# Fitting a nanobody to the helices of PatD

How does a binder grip a surface where oily side chains lie among acidic ones? It has to cover the former without burying the latter unpaired. That is the problem on this largely helical face of PatD, a cyanobacterial heterocyst frequency control protein.

Target: MSIDAFRQSYAALHQQLEQFQAIAVQDDPQWMRTSFARIQQDFQQIVQQFDAIDLPHPIPACQTEISKQLRLLGMDVMYLQAARLSTTADNRRSQLLDRVEMLKGFCETVLSAISAEPT

Starting nanobody: QVQLVESGGGLVQTGGSLRLSCAASGRISRSATIGWFRQAPGKEREFVSSIFLAGGITFYANSVKGRFTISRDNAKNTVYLQMNSLKAEDTAVYYCAASRRFPYNYNDESSFAYWGQGTQVTVSS

Modelled complex:
């Protein structure tokens, strides 16, 4: 297992979140569900593949928070798709997009921590 | 919309301790970052420490690791910077800052939208 593979996996996850963000703006329910499912699966694979590596702060804390926020993002997707009123849908889309931005930020924090390692 | 007020600065001898407080009024995003920056005379303002409100994840400049501790009291909407083992090099005006949203860069001034007025910390030899 290599640090390069770990970095590439997080870079890919970040790109998937950007793509999901674009899909959420277009309000395509089927594409949102498919994209979200892939994000969840890819994050689970990162955690499993690199579970044996002793990762430095802040990476383990970021991964714990990413796990929590992905569960909440799944709920955001369900609530947005269940909305009947345009004002309710707008509010739920705004909350969903804020959470995606937070998730991207955690991915970038992980990527920055890897690049800043002196050895 | 958000106002930040620092307190707890003052004069202290080398090896001493101070605790800075940053009280926030108004509504801070659940995804915001709150941080401390400092500016010594004749120098650029530099990052000291920050905390992501989501998850309570803390960050420190290398020059302060092991001596400074950032923490938050959720009940009081206040962030603290405990400064121990103070050195002359820590003499500066300390600023509290907050982002509008979770910044990609936890230590970049441009990611912070709200700034306090600063509090002076002076460490005498």
């Amino acid at each position: 297992m290599s640090i390069d593979a770990f970095r590439q996996s997080y870079a890919a996850l970040h790109q998937q979140l950007e793509q999901f963000q674009a899909i959420a703006v277009q309000d395509d329910p089927q594409w949102m569900r498919t994209s979200f499912a892939r994000i969840q699966q890819d994050f689970q694979q990162i955690v499993q593949q690199f579970d044996a590596i002793d990762l430095p702060h802040p990476i383990p804390a970021c991964q714990t928070e990413i796990s929590k926020q992905l569960r909440l993002l799944g709920m955001d997707v369900m609530y947005l798709q269940a909305a009947r009123l345009s004002t309710t849908a707008d509010n739920r889309r705004s909350q969903l997009l804020d959470r995606v931005e937070m998730l991207k930020g955690f991915c970038e924090t992980v990527l920055s921590a890897i690049s800043a390692e002196p050895t | 919309q958000v106002q930040l007020v620092e307190s707890g600065g003052g004069l202290v001898q080398t090896g001493g301790s101070l605790r800075l407080s940053c009280a926030a009024s108004g509504r801070i995003s659940r995804s915001a970052t709150i941080g401390w920056f400092r500016q010594a005379p004749g120098k650029e303002r530099e990052f000291v420490s920050s905390i992501f409100l989501a998850g309570g994840i803390t960050f420190y400049a290398n020059s302060v690791k092991g001596r400074f501790t950032i923490s938050r009291d959720n009940a009081k909407n206040t962030v603290y910077l405990q400064m121990n083992s103070l050195k002359a090099e820590d003499t500066a005006v300390y600023y509290c800052a907050a982002s509008r949203r979770f910044p990609y860069n936890y230590n970049d001034e441009s990611s912070f939208a709200y700034w306090g007025q600063g509090t002076q910390v002076t460490v005498s030899s």

Numbering runs sequentially along each chain, without an antibody scheme. Every structure and binding verdict here comes from computation, not measurement. Each mutant is made from the running best and compared with it.

## p.Thr58Ser and p.Arg101Gln

In the binder, Thr58 (CDR2) hydrogen-bonds through its backbone to target His57, and Arg101 (CDR3) forms a salt bridge with target Asp98. Which way do serine and glutamine move affinity?

Prediction: Sharply downward.

No reliable pose emerges. Neutral glutamine cannot form the salt bridge, though either replacement could be responsible.

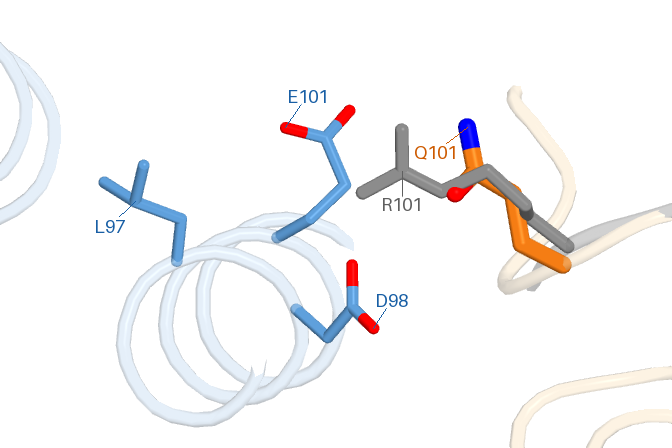
p.Arg101Gln near target Leu97, Asp98 and Glu101, with old side chains gray, new ones orange and target residues blue. Each close-up shows one of several predicted models, with close polar atoms joined by dashes; the text follows the consensus of the predictions, so the two can differ.

## p.Thr58Tyr and p.Phe59Ser

Beside binder Thr58 and its bond to target His57, binder Phe59 rests against target Pro58 and Thr109. Do these replacements impair binding?

Prediction: Yes, severely.

The complex becomes uncertain. Serine may leave Pro58 uncovered, or tyrosine may crowd the loop.

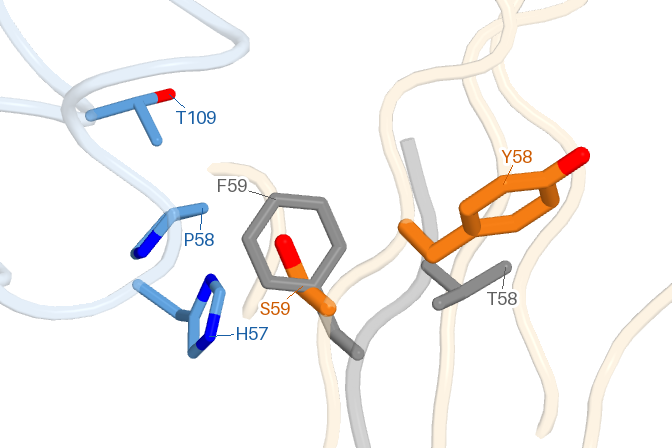
p.Thr58Tyr and p.Phe59Ser with target His57, Pro58 and Thr109.

## p.Pro103Gly and p.Tyr104Gln

In CDR3, Pro103 makes no lasting contact, while Tyr104 hydrogen-bonds to target Glu101 and lies against Lys104, Gly105 and Glu108. Does this mutant bind more strongly?

Prediction: Yes, it appears to, and becomes the running best.

Both new residues graze target Glu108, the glycine also brushing Gly105 and Thr109. Binder Arg101 switches from target Asp98 to Glu108, while binder Phe52 leaves target Phe106 and binder Phe59 leaves Thr109. These contacts do not readily explain the gain.

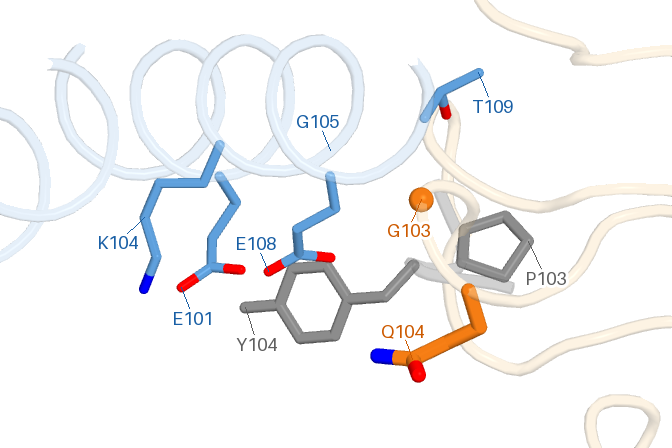
p.Pro103Gly and p.Tyr104Gln with target Glu101, Lys104, Gly105, Glu108 and Thr109.

## p.Gly103Ile

Binder Gly103 only skims target Gly105, Glu108 and Thr109. Where does isoleucine take affinity?

Prediction: Upward, so Ile103 is carried forward.

Isoleucine itself makes no steady contact. Binder Phe52 regains target Phe106, and binder Gln104 settles against Gly105 and Glu108. Binder Ala54 loses target Met102, and binder Arg101 its bridge to Glu108. The benefit is probably indirect, through loop shape.

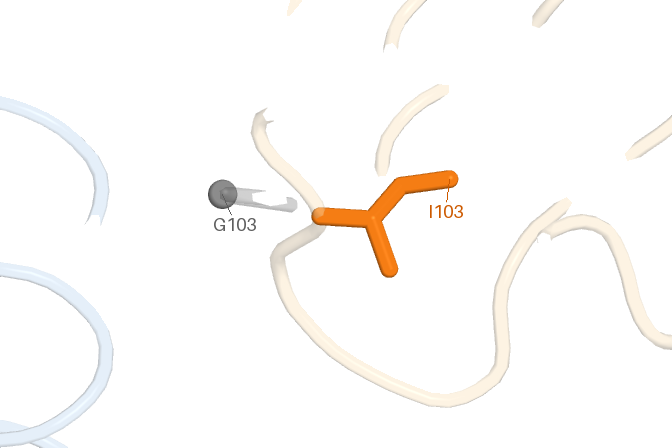
p.Gly103Ile, with no target residue near enough to draw.

## p.Phe59Trp and p.Phe102Ser

Binder Phe59 covers target Pro58, and binder Phe102 spans target Met102, Gly105 and Phe106. Does binding suffer?

Prediction: Yes, greatly.

The mutant has no convincing placement. Serine probably uncovers the oily patch, although tryptophan's bulk may contribute.

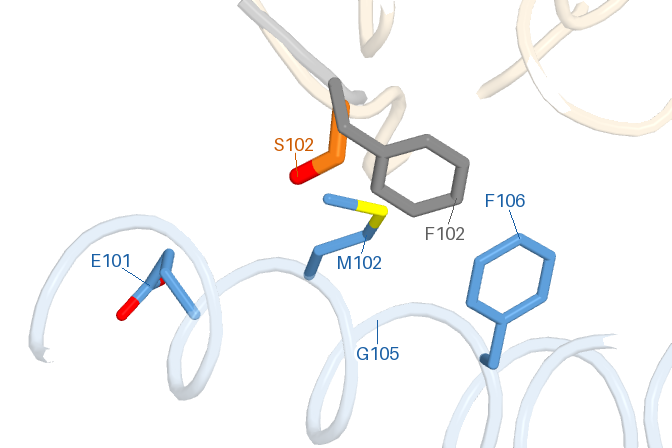
p.Phe102Ser with target Glu101, Met102, Gly105 and Phe106.

## p.Phe52Gly and p.Phe59Leu

These CDR2 rings meet target Phe106 and Pro58, respectively. Is binding stronger with glycine and leucine?

Prediction: No, it appears far weaker.

Docking is unresolved. Removing two rings plausibly costs too much nonpolar contact.

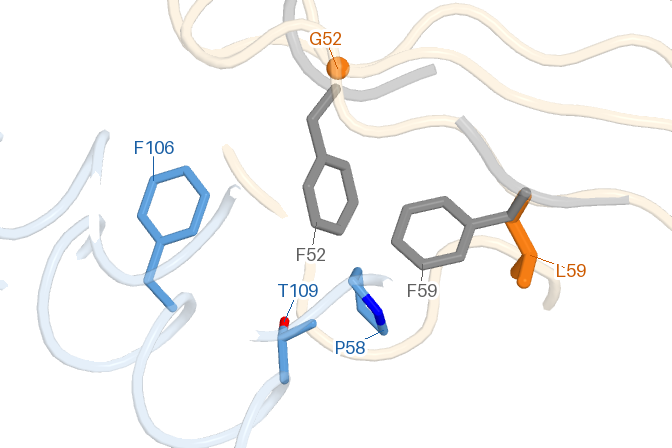
p.Phe52Gly and p.Phe59Leu with target Pro58, Phe106 and Thr109.

## p.Phe52Tyr and p.Phe102Tyr

Both binder rings touch target Phe106, and Phe102 also covers Met102 and Gly105. How does affinity respond to two added hydroxyls?

Prediction: It falls steeply.

No dependable pose results. A hydroxyl buried without a partner is costly, but this pair cannot tell us whether either is.

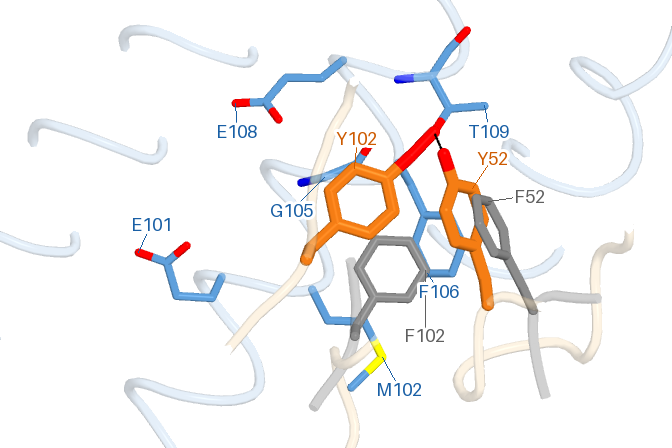
p.Phe52Tyr and p.Phe102Tyr with target Met102, Gly105, Phe106 and Thr109.

## p.Gly55Ser

Gly55, in CDR2, lightly brushes target Glu65. Is binding impaired by serine?

Prediction: Yes, drastically.

This one replacement leaves the pose in doubt. The loop may need a backbone turn that favors glycine, or lack room for a side chain.

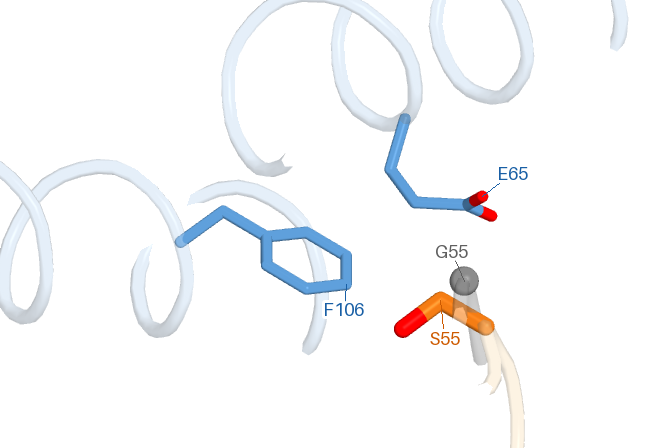
p.Gly55Ser with target Glu65 and Phe106.

## p.Phe52Tyr and p.Gly55Asp

Binder Phe52 leans on target Phe106, and binder Gly55 sits by target Glu65. Does this mutant hold more tightly?

Prediction: No, it appears much weaker.

The partners find no clear arrangement. Losing glycine could suffice, and aspartate may also repel Glu65.

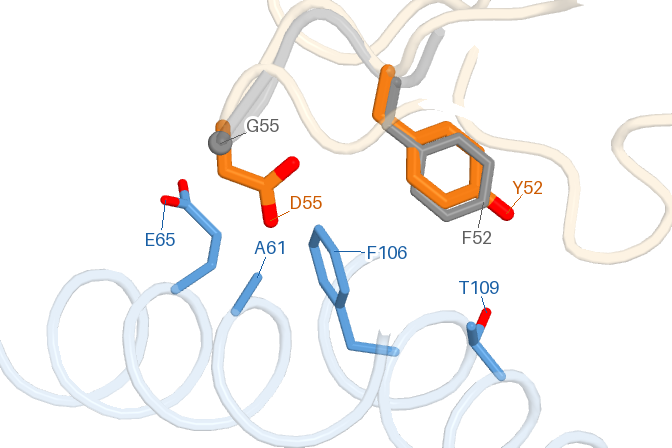
p.Phe52Tyr and p.Gly55Asp with target Ala61, Glu65, Phe106 and Thr109.

## p.Ser31Glu and p.Phe52Ile

Ser31, in CDR1, grazes target Met102, while binder Phe52 meets target Phe106. Which direction does affinity take?

Prediction: Far downward.

The binder cannot be placed reliably. Glutamate adds negative charge near an acidic face and isoleucine removes a ring; either could matter.

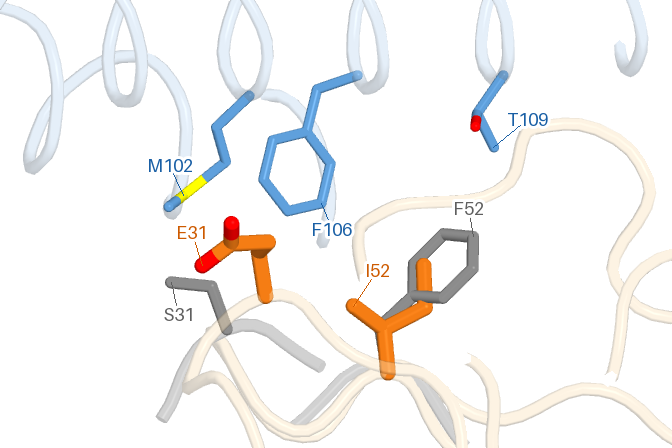
p.Ser31Glu and p.Phe52Ile with target Met102, Phe106 and Thr109.

## p.Ile57Val

Ile57, in CDR2, nestles against target Ala61, Cys62 and Phe106. Does removing one carbon harm binding?

Prediction: Yes, it is impaired.

Valine trades all three contacts for target Pro58. Isoleucine's extra reach seems necessary to bridge the two helices.

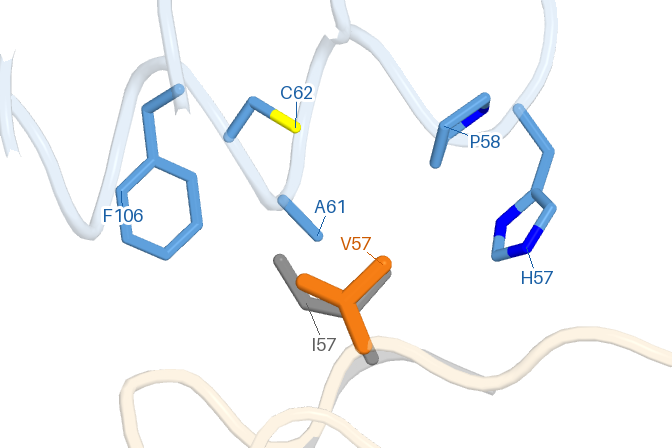
p.Ile57Val with target Pro58, Ala61, Cys62 and Phe106.

## p.Gly55Gln and p.Thr58Asn

Binder Gly55 skims target Glu65, and the backbone of binder Thr58 bonds to target His57. Do two amides strengthen binding?

Prediction: No, it appears greatly weakened.

No trustworthy complex forms. Glycine's loss is again a likely cause, leaving asparagine's effect unknown.

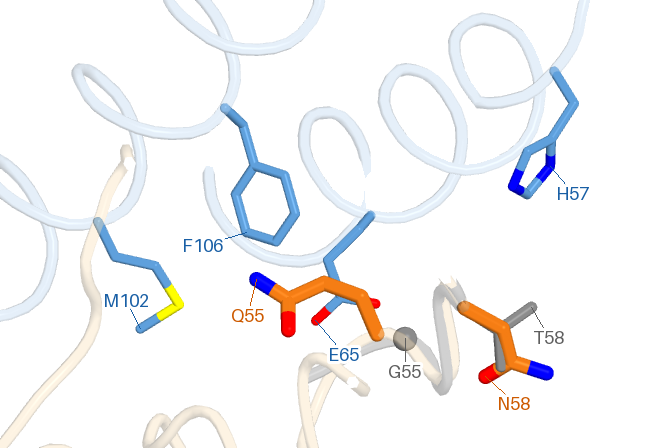
p.Gly55Gln and p.Thr58Asn with target His57, Glu65, Met102 and Phe106.

## p.Thr58Ser and p.Phe102Arg

Binder Thr58 pairs with target His57, and binder Phe102 covers target Met102, Gly105 and Phe106. Where does affinity go?

Prediction: Down, by a wide margin.

The pose is undetermined. Arginine probably suits the nonpolar patch poorly, though serine may share the responsibility.

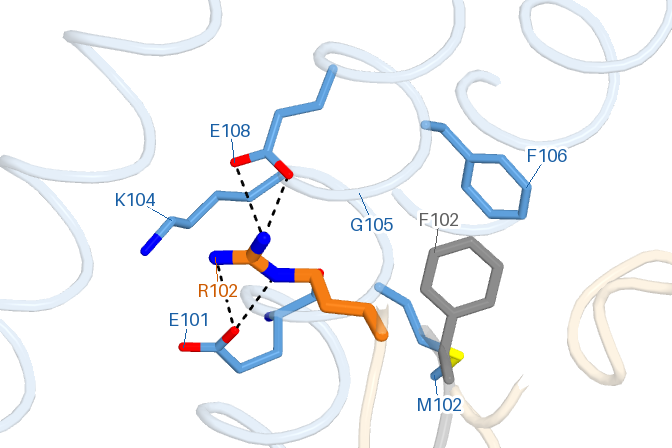
p.Phe102Arg with target Glu101, Met102, Gly105, Phe106 and Glu108.

## p.Phe52Tyr and p.Gln104Tyr

Binder Phe52 touches target Phe106. Binder Gln104 lies against target Gly105 and Glu108, hydrogen-bonding to the latter. Do two tyrosines impair binding?

Prediction: Not at all; it is enhanced, and this becomes the running best.

Binder Tyr52 keeps target Phe106 and adds packing and a hydrogen bond with Thr109. Binder Tyr104 retains glutamine's packing without its hydrogen bond. Neither earns the credit alone, but the earlier Tyr52 mutants may well have suffered from their companion replacements.

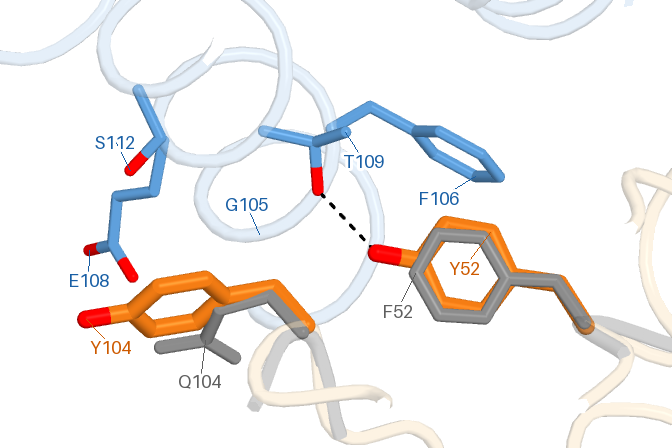
p.Phe52Tyr and p.Gln104Tyr with target Gly105, Phe106, Glu108, Thr109 and Ser112.

## p.Phe59Met

Binder Phe59 rests on target Pro58. Does methionine bind more strongly?

Prediction: No, it appears weaker.

Methionine keeps no steady contact. A flat, suitably sized ring probably fits proline better than a flexible chain does.

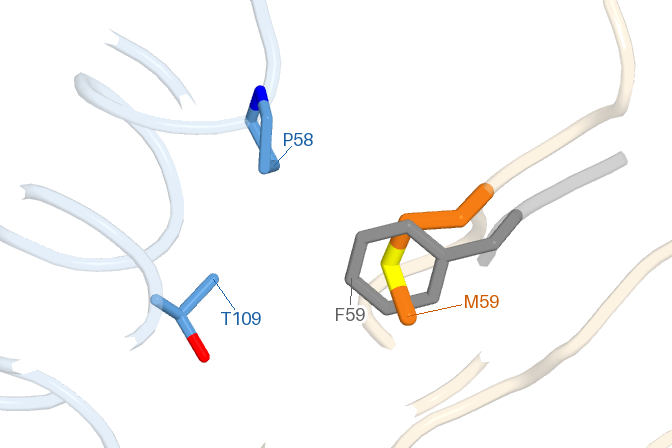
p.Phe59Met with target Pro58 and Thr109.

## p.Ser31Val

Binder Ser31 just reaches target Met102. Which way does valine move affinity?

Prediction: Downward.

Valine makes no lasting contact, and the binder shifts. Its Phe102 leaves target Gly105 and Phe106 and meets Asp98, its Ile57 loses Phe106, and its Tyr104 gains Met102 and Phe106. The disturbed hydrophobic packing may explain the decline.

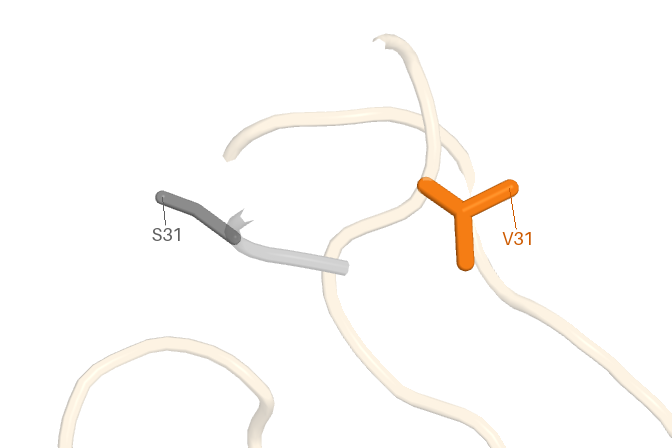
p.Ser31Val, with no target residue near enough to draw.

## p.Ser31Asn and p.Gly55Gln

Binder Ser31 and Gly55 lightly touch target Met102 and Glu65, respectively. Is binding impaired?

Prediction: Yes, heavily.

No credible pose remains. As in every mutant lacking Gly55, a disturbed CDR2 is plausible; asparagine's share is unknown.

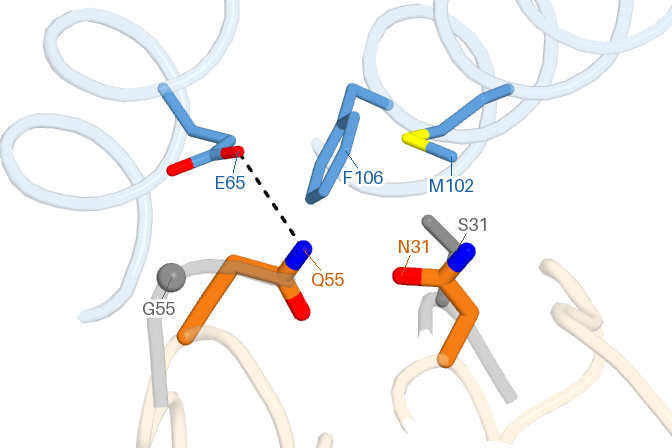
p.Ser31Asn and p.Gly55Gln with target Glu65, Met102 and Phe106.

## What does PatD want from a binder?

The overall best carries p.Phe52Tyr and p.Pro103Ile relative to the start, with Tyr104 restored. It is predicted to bind far better than the starting nanobody, and its modelled interface is moderately confident.

Final nanobody: QVQLVESGGGLVQTGGSLRLSCAASGRISRSATIGWFRQAPGKEREFVSSIYLAGGITFYANSVKGRFTISRDNAKNTVYLQMNSLKAEDTAVYYCAASRRFIYNYNDESSFAYWGQGTQVTVSS

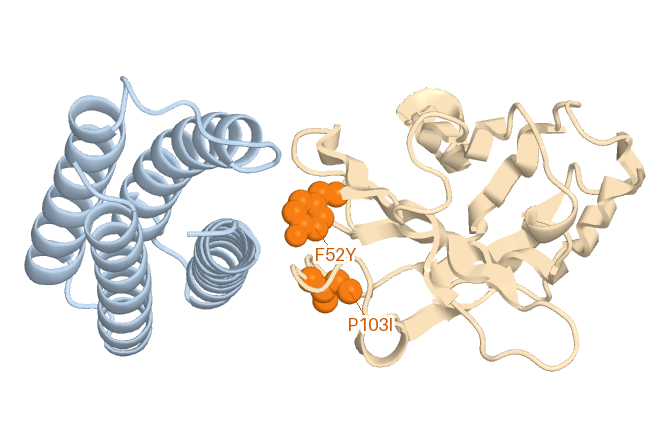
The final complex, with the target pale blue, the binder pale orange and side chains differing from the start as orange spheres.

The predictions favor nonpolar cover around target Phe106, supplied by binder Tyr52, Ala54, Ile57 and Phe102. Tyr52 also hydrogen-bonds to target Thr109, Ile57 reaches target Ala61 and Cys62, and Phe102 covers target Met102 and Gly105.

Around that center, they favor binder Phe59 on target Pro58, binder Tyr104 against target Gly105 and Glu108, and binder Arg101 paired with target Asp98. The backbone of binder Thr58 holds target His57, while binder Ile103 seems to help indirectly.

They argue against replacing binder Gly55, shortening Ile57, giving Phe59 a flexible chain or putting valine at Ser31. Changes to binder Thr58, Arg101 and Phe102 also fare badly, but appear only in pairs, so the case for keeping each is less certain.